The target was an OmpA-like domain-containing protein from Alteromonas mediterranea, possibly just one domain of the full protein. The site combined the N-terminal strand, the helix that follows it and part of a strand near the C-terminus. The binder was a nanobody, numbered here sequentially along its chain rather than by an antibody scheme. All structures and outcomes were computed, and none rests on a measurement.

Target sequence: MREQFLLDVKFAHDKATITSEYLPQAKQLTDILRQDEELSITIEGHTSLIGSEAYNLDLSQRRANAVRELLITRYGINPSRITAVGYGEQQPIAHDGTPEAQKVNRRVVALIYYYPKK

Starting nanobody: QVQLVESGGGLVQPGGSLRLSCAASGFTSPIHVMAWFRQAPGKEREGVSWLLVRINIRTYVDSVKDRFTISRHNANNTVYLQMNMLKPEDTAIYYCAASEESQLGMFAEDYYYWGQGTQVTVSS

The two are predicted to dock like this:
């Protein structure tokens, strides 16, 4: 059985390039993964509702891929432990059209999977 | 009723140590995350340390790594923050936070349950 933990990581608007703002969170995620080799993660990319659905799907996938590649290449995490998926605008958490709602929807999250220990 | 009660704050010289405690009670669902946050005067509340309770995994903001240790006593439902090698920049009100959601929240707005805080002052 696996349980999920969600790690909220933020990117600069309209960019798929990982910036210095993300590095502390990537380091913390790496520190978590190194504590238990049975943990795996899924990196999920999400966008606001602004832009076409196809553009947002691609952008979110590129963002998730960038995080996965950072963890592998910079921090040496085994590729089999990390999956990257872009959802584009398909899974909003805020549904009104305000700038605040769109900012909340623009996110990259990490879901940590583990087997319960006795 | 859910309650988180912090204790252990005080005045300490640079290089000193303090141990904070957070006693949790009144939860009807399992706690998934216990966390410590701090707020210095004029600044936003920032995360310090997190305990992923189900898997006993700990993480820290970089500025306190190797100086602070989060731990938990299952029998007492109490979380501790051992703070060593304290610096003046560690001066803040320290808050305990808890979440019943299977989601590691890195930011204060991700937490619903909070203690009232305990003051830590590091000054010569």
């Amino acid at each position: 059985m696996r349980e999920q933990f969600l790690l909220d990581v933020k990117f600069a608007h309209d960019k798929a390039t990982i910036t210095s703002e993300y590095l502390p969170q990537a380091k913390q995620l790496t520190d978590i993964l190194r504590q238990d080799e049975e943990l795996s993660i899924t990196i999920e990319g999400h966008t606001s509702l602004i832009g076409s659905e196809a553009y947002n799907l691609d952008l979110s996938q590129r963002r998730a891929n960038a995080v996965r590649e950072l963890l592998i290449t910079r921090y040496g995490i085994n590729p089999s432990r990390i999956t990257a998926v872009g959802y584009g605008e398909q899974q909003p958490i805020a549904h009104d059209g305000t700038p605040e709602a769109q900012k909340v929807n623009r996110r990259v999250v990490a879901l940590i999977y583990y087997y319960p220990k006795k | 009723q859910v309650q988180l009660v912090e204790s252990g704050g005080g005045l300490v010289q640079p290089g000193g140590s303090l141990r904070l405690s957070c006693a949790a009670s009144g939860f009807t669902s399992p706690i998934h995350v216990m966390a410590w946050f701090r707020q210095a005067p004029g600044k936003e509340r920032e995360g310090v340390s997190w305990l992923l309770v189900r898997i006993n995994i700990r993480t820290y903001v970089d500025s306190v790594k190797d100086r602070f240790t989060i731990s938990r006593h299952n029998a007492n439902n109490t979380v501790y923050l051992q703070m060593n090698m304290l610096k003046p920049e560690d001066t803040a009100i320290y808050y305990c936070a808890a979440s019943e959601e299977s989601q590691l929240g890195m930011f204060a707005e991700d937490y619903y349950y909070w203690g009232q805080g305990t003051q830590v002052t590091v000054s010569s």

At the start, the nanobody's CDR2 lay against the target's helix and strands, while CDR3 ran alongside the N-terminal strand. Framework residues Asp62 and Lys65 formed salt bridges with target Lys27 and Asp31, respectively. Each trial mutated the working design, meaning the best so far, and was compared with it.

Trial 1 was His32Arg/Gln103Pro/Leu104Ile/Phe107Pro. His32, in CDR1, grazed target Phe5. In CDR3, Gln103 rested on target Leu6, Leu104 packed on target Phe5 and Leu7 and shared a backbone hydrogen bond with Leu6, and Phe107 touched target Lys10 and Gln25. Predicted affinity fell, and the variant could not be placed reliably. The prolines may have distorted CDR3, though no mutation was isolated.

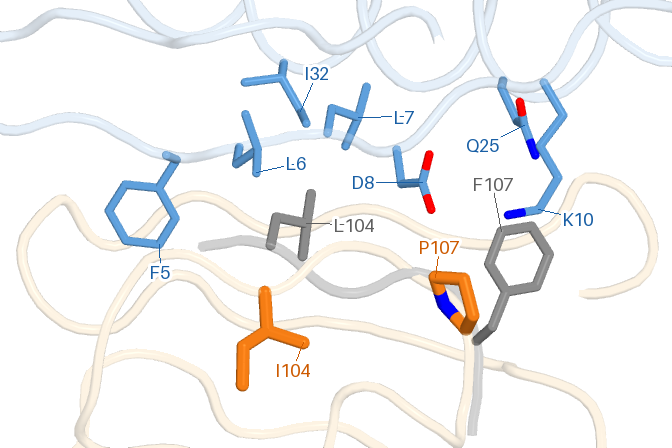
Leu104Ile and Phe107Pro overlaid on the earlier pose near target Phe5, Leu6 and Gln25, with old side chains gray, new ones orange and target residues blue. Dashes in these pictures mark polar contacts in a single prediction; the discussion ignores those that don't recur across predictions.

Trial 2, Leu52Arg, replaced a CDR2 leucine that sat against target Phe5. It ranked far lower, with no dependable binding mode. A long, charged side chain was probably hard to accommodate on this nonpolar patch.

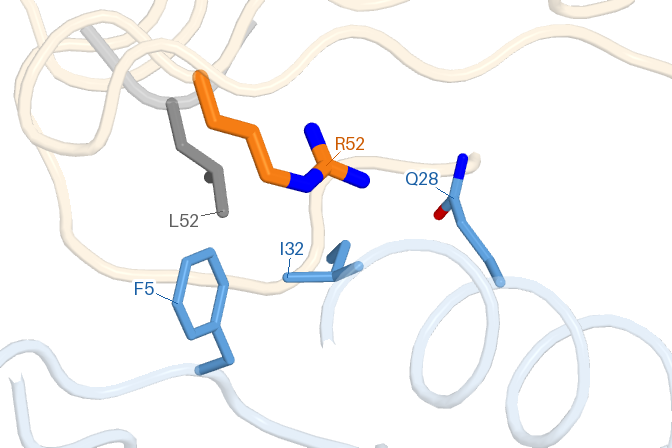
Leu52Arg with target Phe5, Gln28 and Ile32.

Trial 3 was Leu52Arg/Met106Ile/Tyr112Lys. Besides Leu52 on target Phe5, it changed two CDR3 residues: Met106, which lay on target Gln25 and Gln28, and Tyr112, which had no lasting contact. This was a much poorer predicted binder, again without a trustworthy pose. Leu52Arg had done similar damage alone, so little could be learned about the other two.

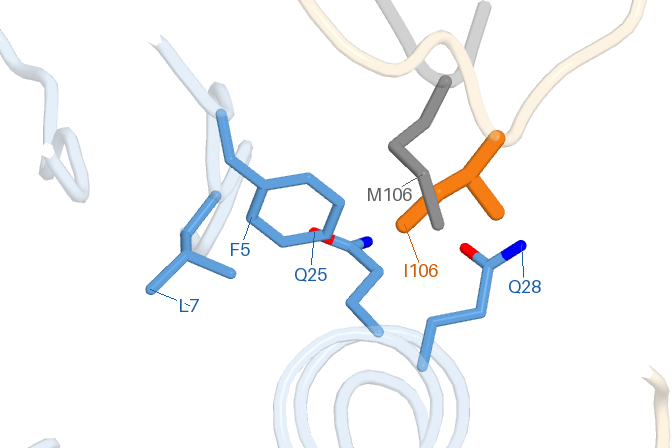
Met106Ile with target Phe5, Leu7, Gln25 and Gln28.

In trial 4, Leu52Ser put a small polar residue in place of the leucine on target Phe5. The design ranked lower. Serine made no consistent contact, presumably being too short to cover the ring.

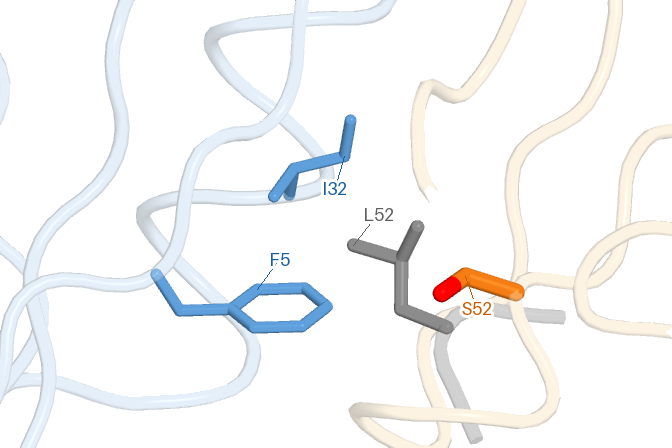
Leu52Ser with target Phe5 and Ile32.

Trial 5, Leu52Ile, swapped that same leucine on target Phe5 for its isomer. Predicted affinity held about level, and Leu52 stayed. Isoleucine packed on target Ile32 instead, suggesting that the position needed nonpolar bulk more than one exact shape.

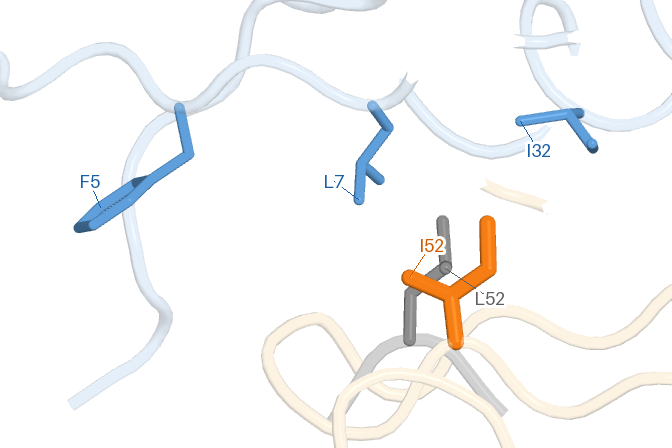
Leu52Ile with target Phe5, Leu7 and Ile32.

Trial 6, Gln103Trp, enlarged the residue resting on target Leu6. The result was a poorer predicted binder. Tryptophan lay on target Gln4 instead, and its rigid ring may have fitted badly beside the strand.

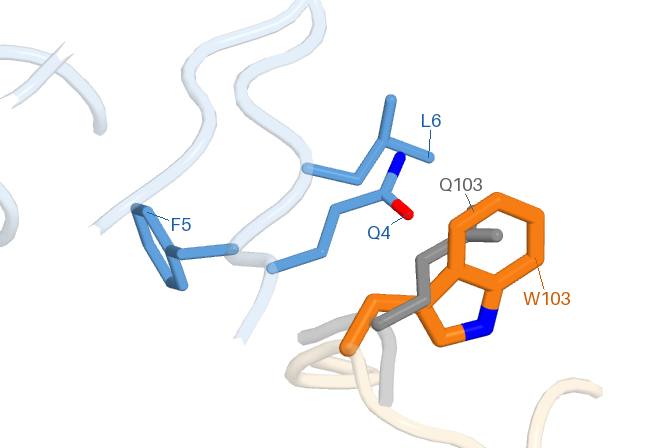
Gln103Trp with target Gln4, Phe5 and Leu6.

Trial 7 combined His32Trp/Ile55Val/Thr59His/Ser102Leu. His32 brushed target Phe5, Ile55 packed on target Tyr114, Thr59 hydrogen-bonded to target Gln28, and Ser102 lightly touched target Gln4 through Leu6. Predicted affinity fell sharply, and no reliable pose emerged. Three residues had grown, so crowding was plausible, but the cause remained unresolved.

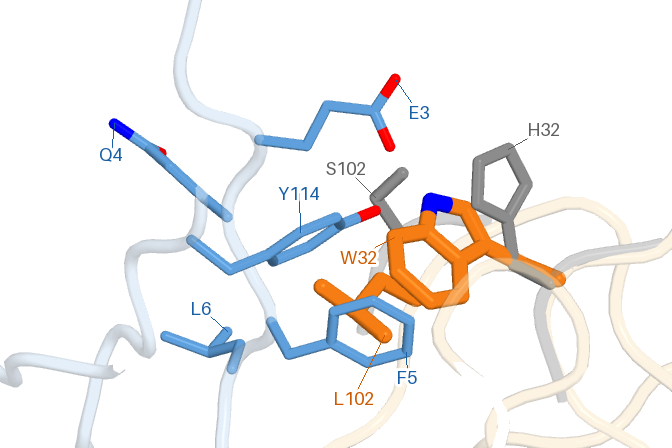
Ser102Leu and His32Trp overlaid on the earlier pose near target Glu3, Gln4, Phe5 and Leu6.

Trial 8 was Arg58Lys/Gln103Leu/Leu104Ile/Gly105Leu. Arg58 made a backbone hydrogen bond to target Gln35, Gln103 and Leu104 lay along target Phe5 through Leu7, and Gly105 had no regular partner. The ranking barely moved, and the variant was not kept. Lys58 preserved the bond, as suits a backbone contact. Leu103 met target Gln4, Leu105 grazed target Leu6, and Ile104 paired with the backbone of both while covering Phe5. Tyr60 lost its hydrogen bond to target Gln28, so gains and losses may have cancelled.

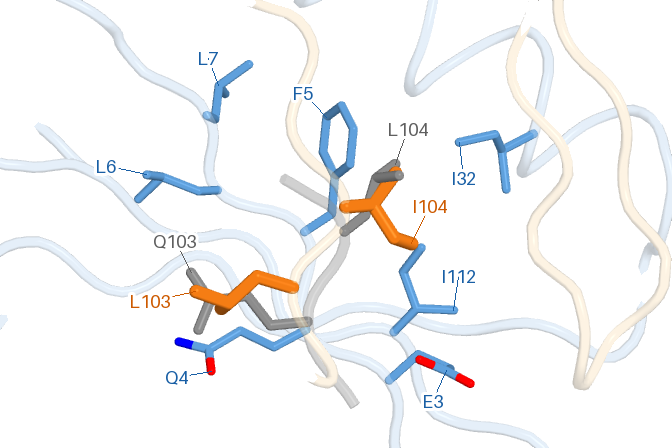
Leu104Ile and Gln103Leu with target Gln4, Phe5, Leu6 and Leu7.

Trial 9, Leu104Trp, changed the residue packed on target Phe5 and Leu7 and bonded to the Leu6 backbone. Predicted affinity rose, and this became the working design. Tryptophan packed on target Phe5 and Ile32, with backbone pairing to both Gln4 and Leu6. Nearby contacts rearranged: Leu52 left target Phe5, Met106 traded target Gln28 for Pro24, and Tyr60 lost its bond to Gln28. Since isoleucine had shown the same backbone pairing, the likelier benefit was a large ring spanning strand and helix.

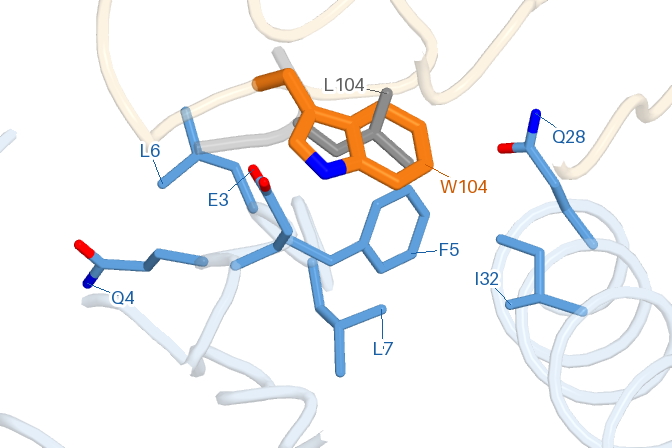
Leu104Trp with target Gln4, Phe5, Leu6 and Ile32.

Trial 10 was His32Tyr/Gln103Leu/Trp104Leu/Met106Gly. His32 now hydrogen-bonded to target Glu3, Gln103 touched target Leu6, Trp104 covered target Phe5 and Ile32, and Met106 lay on target Pro24 and Gln25. The variant ranked much lower and had no credible pose. Shrinking both 104 and 106 may have removed too much packing, although the other mutations could have contributed.

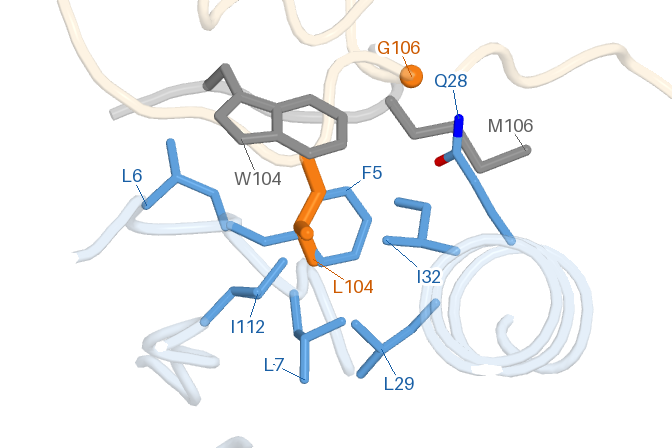
Trp104Leu and Met106Gly overlaid on the earlier pose near target Phe5, Leu7, Gln28 and Ile32.

Trial 11 made Ile55Met/Met106Ile/Glu109Arg/Asp110Asn. Ile55 packed on target Leu39 and Tyr114, Met106 on target Pro24 and Gln25, and Asp110 on target Leu6, while Glu109 had no stable contact. This was a better predicted binder, and all four were carried forward. Met55 reached target Glu3, Ile112 and Tyr114, and Ile106 added target Phe5 and Gln28. Arg109 formed a salt bridge with target Asp8, which Asn110 skimmed. Broader packing and less negative charge near Asp8 could each have helped, outweighing the contacts lost by Ile57 with target Gln35 and Asp62 with target Lys27.

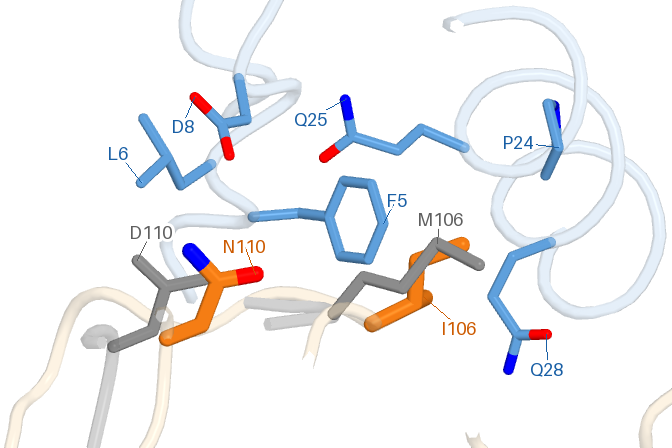
Met106Ile and Asp110Asn with target Phe5, Asp8, Pro24, Gln25 and Gln28.

Trial 12 was Gln103Leu/Gly105Ser/Phe107Asn. Gln103 lay on target Gln4 and Leu6, Gly105 brushed target Phe5 and Leu6, and Phe107 packed on target Asp8 and Gln25. Predicted affinity was essentially unchanged, so the working design stood. Leu103 kept the same partners, Ser105 stayed peripheral, and Asn107 hydrogen-bonded to Asp8, apparently an even exchange overall.

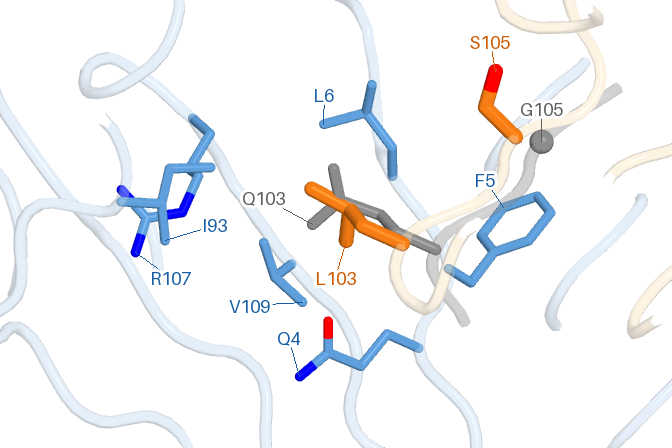
Gln103Leu and Gly105Ser with target Gln4, Phe5 and Leu6.

Trial 13, Trp104Ala, removed the ring from a residue that covered target Phe5 and paired with the Gln4 and Leu6 backbone. Predicted affinity fell steeply. Alanine kept only the Leu6 bond, and Ile106 came away from target Pro24 and Gln28. Leu52 moved from target Ile32 to Phe5, but that seemingly could not replace the missing bulk.

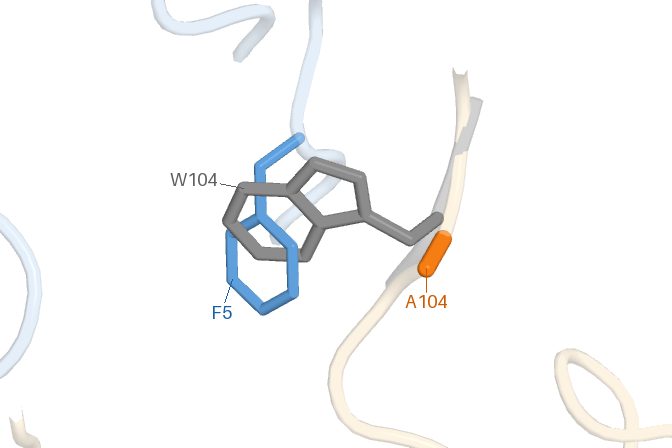
Trp104Ala near target Phe5, with the old binder overlaid on the new pose.

Trial 14 made Phe107Asn alone, replacing the ring on target Asp8 and Gln25. It ranked about the same and was not adopted. Asparagine again hydrogen-bonded to Asp8, while Gln103 slipped off target Leu6. At this polar edge, a hydrogen bond seemed able to stand in for aromatic packing.

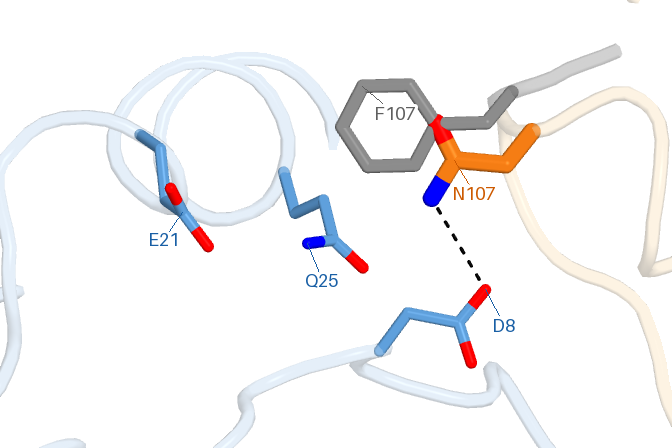
Phe107Asn with target Asp8, Glu21 and Gln25.

Trial 15 was Met55Arg/Ile57Ala/Arg109Tyr. Met55 packed on target Glu3, Ile112 and Tyr114, Ile57 sat on target Ile32, and Arg109 was salt-bridged to target Asp8. The variant was a far poorer predicted binder. Arg55 lay on target Leu39 and Tyr114, Ala57 hardly reached Ile32, and Tyr109 hydrogen-bonded to Asp8. Thr59 gained a hydrogen bond to target Asp31. Weaker nonpolar packing by CDR2 was a plausible cause, though the mutations were not separated.

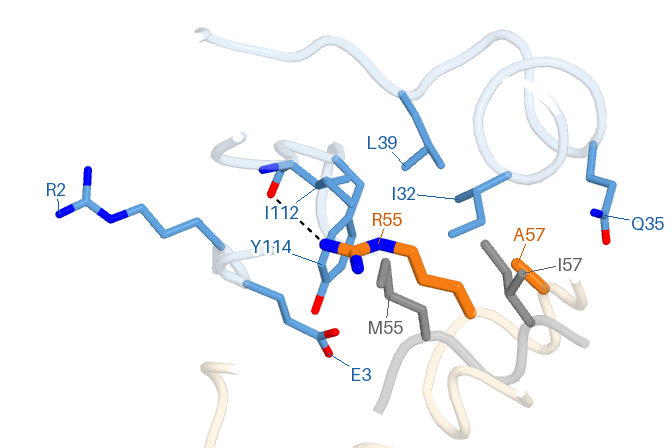
Met55Arg and Ile57Ala with target Glu3, Ile32, Leu39, Ile112 and Tyr114.

Trial 16 was Gln103Arg/Trp104Leu/Arg109Glu. Gln103 touched target Gln4 and Leu6, Trp104 covered target Phe5 and paired with the strand backbone, and Arg109 held its salt bridge to target Asp8. The variant ranked higher and became the working design, in a shifted pose. Arg103 packed on Leu6, and Glu109 made no lasting contact. Leu104 packed on target Phe5 and Gln28, with backbone hydrogen bonds to Leu6 and Gln25. Val33, Leu52 and Met55 all gained contact with Phe5, while Trp50's packing and Thr59's hydrogen bond at Gln28 were lost, as was Ser102's backbone pairing with Gln4. Tryptophan had beaten leucine earlier, so the better residue at 104 probably depended on its neighbours and the pose.

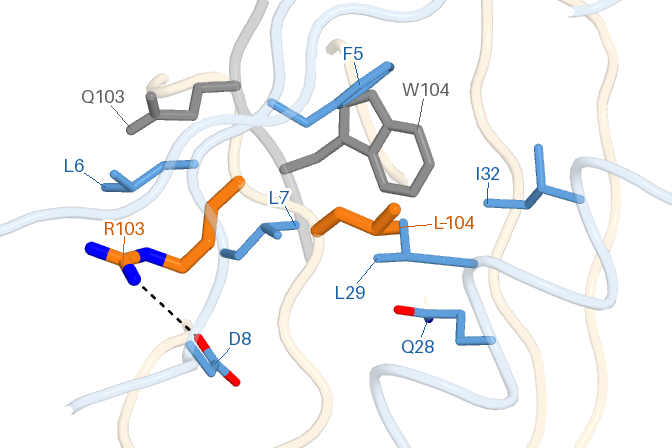
Trp104Leu and Gln103Arg with target Phe5, Leu6, Asp8 and Gln28.

Trial 17, Leu104Ile, altered the leucine that packed on target Phe5 and Gln28 and bonded to Leu6 and Gln25. Predicted affinity fell a long way. Isoleucine still touched Phe5 but paired with the backbone of target Gln4 and Leu6. Trp50 and Thr59 regained their Gln28 contacts, whereas Ile106 and Phe107 lost backbone hydrogen bonds to target Asp8. Branching next to the backbone may have pushed CDR3 toward its earlier arrangement, in which isoleucine had been tolerated in trial 8.

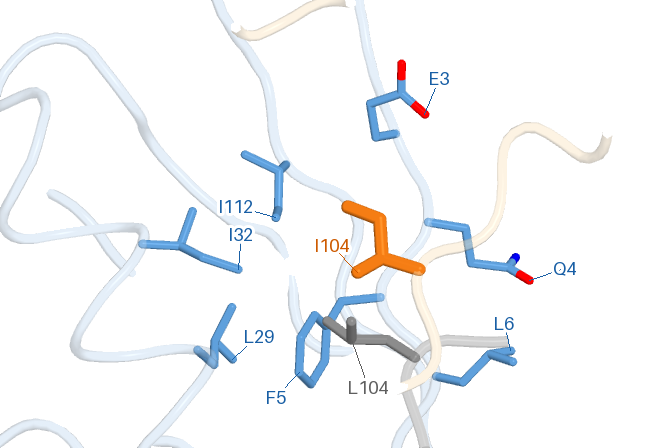
Leu104Ile with target Gln4, Phe5, Leu6 and Ile32.

The best design was therefore the one from trial 16, which ranked far above the start and had a confidently predicted interface. It differed by Ile55Met/Gln103Arg/Met106Ile/Asp110Asn, with Leu104 and Glu109 back as they began.

Final nanobody: QVQLVESGGGLVQPGGSLRLSCAASGFTSPIHVMAWFRQAPGKEREGVSWLLVRMNIRTYVDSVKDRFTISRHNANNTVYLQMNMLKPEDTAIYYCAASEESRLGIFAENYYYWGQGTQVTVSS

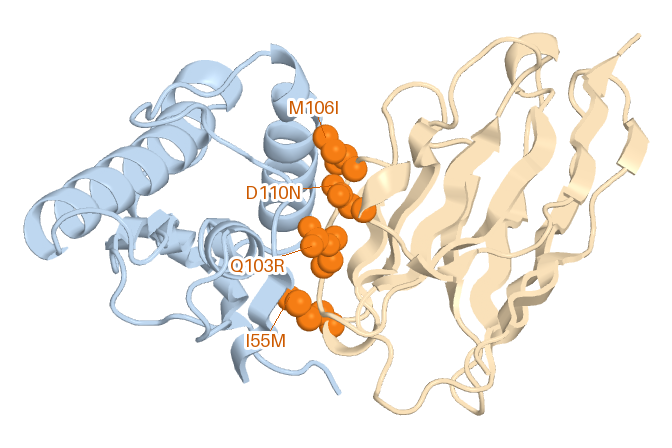
The final complex, with the target pale blue, the nanobody pale orange and side chains that differ from the start as orange spheres.

Overall, the predictions favored nonpolar cover for target Phe5 and Ile32, supplied by nanobody Val33, Leu52, Met55, Ile57 and Leu104. Position 52 wanted a medium aliphatic residue, and 104 a large nonpolar one suited to the pose, which was leucine at the end. Met55 also covered target Ile112 and Tyr114, and Ile106 lay on target Pro24 and Gln25, though neither mutation was tested alone. The favored CDR3 paired its backbone with target Leu6 through Ser102 and Leu104, and offered hydrogen bonds to target Asp8 from the 106 and 107 backbone and from Asn110, with no salt bridge needed there. Arg54, Asp62 and Lys65 complemented target Glu3, Lys27 and Asp31 at the edges, while 107 accepted phenylalanine or asparagine in the earlier pose. The predictions argued against arginine or serine at 52, tryptophan at 103, alanine at 104 and, in the final pose, isoleucine at 104.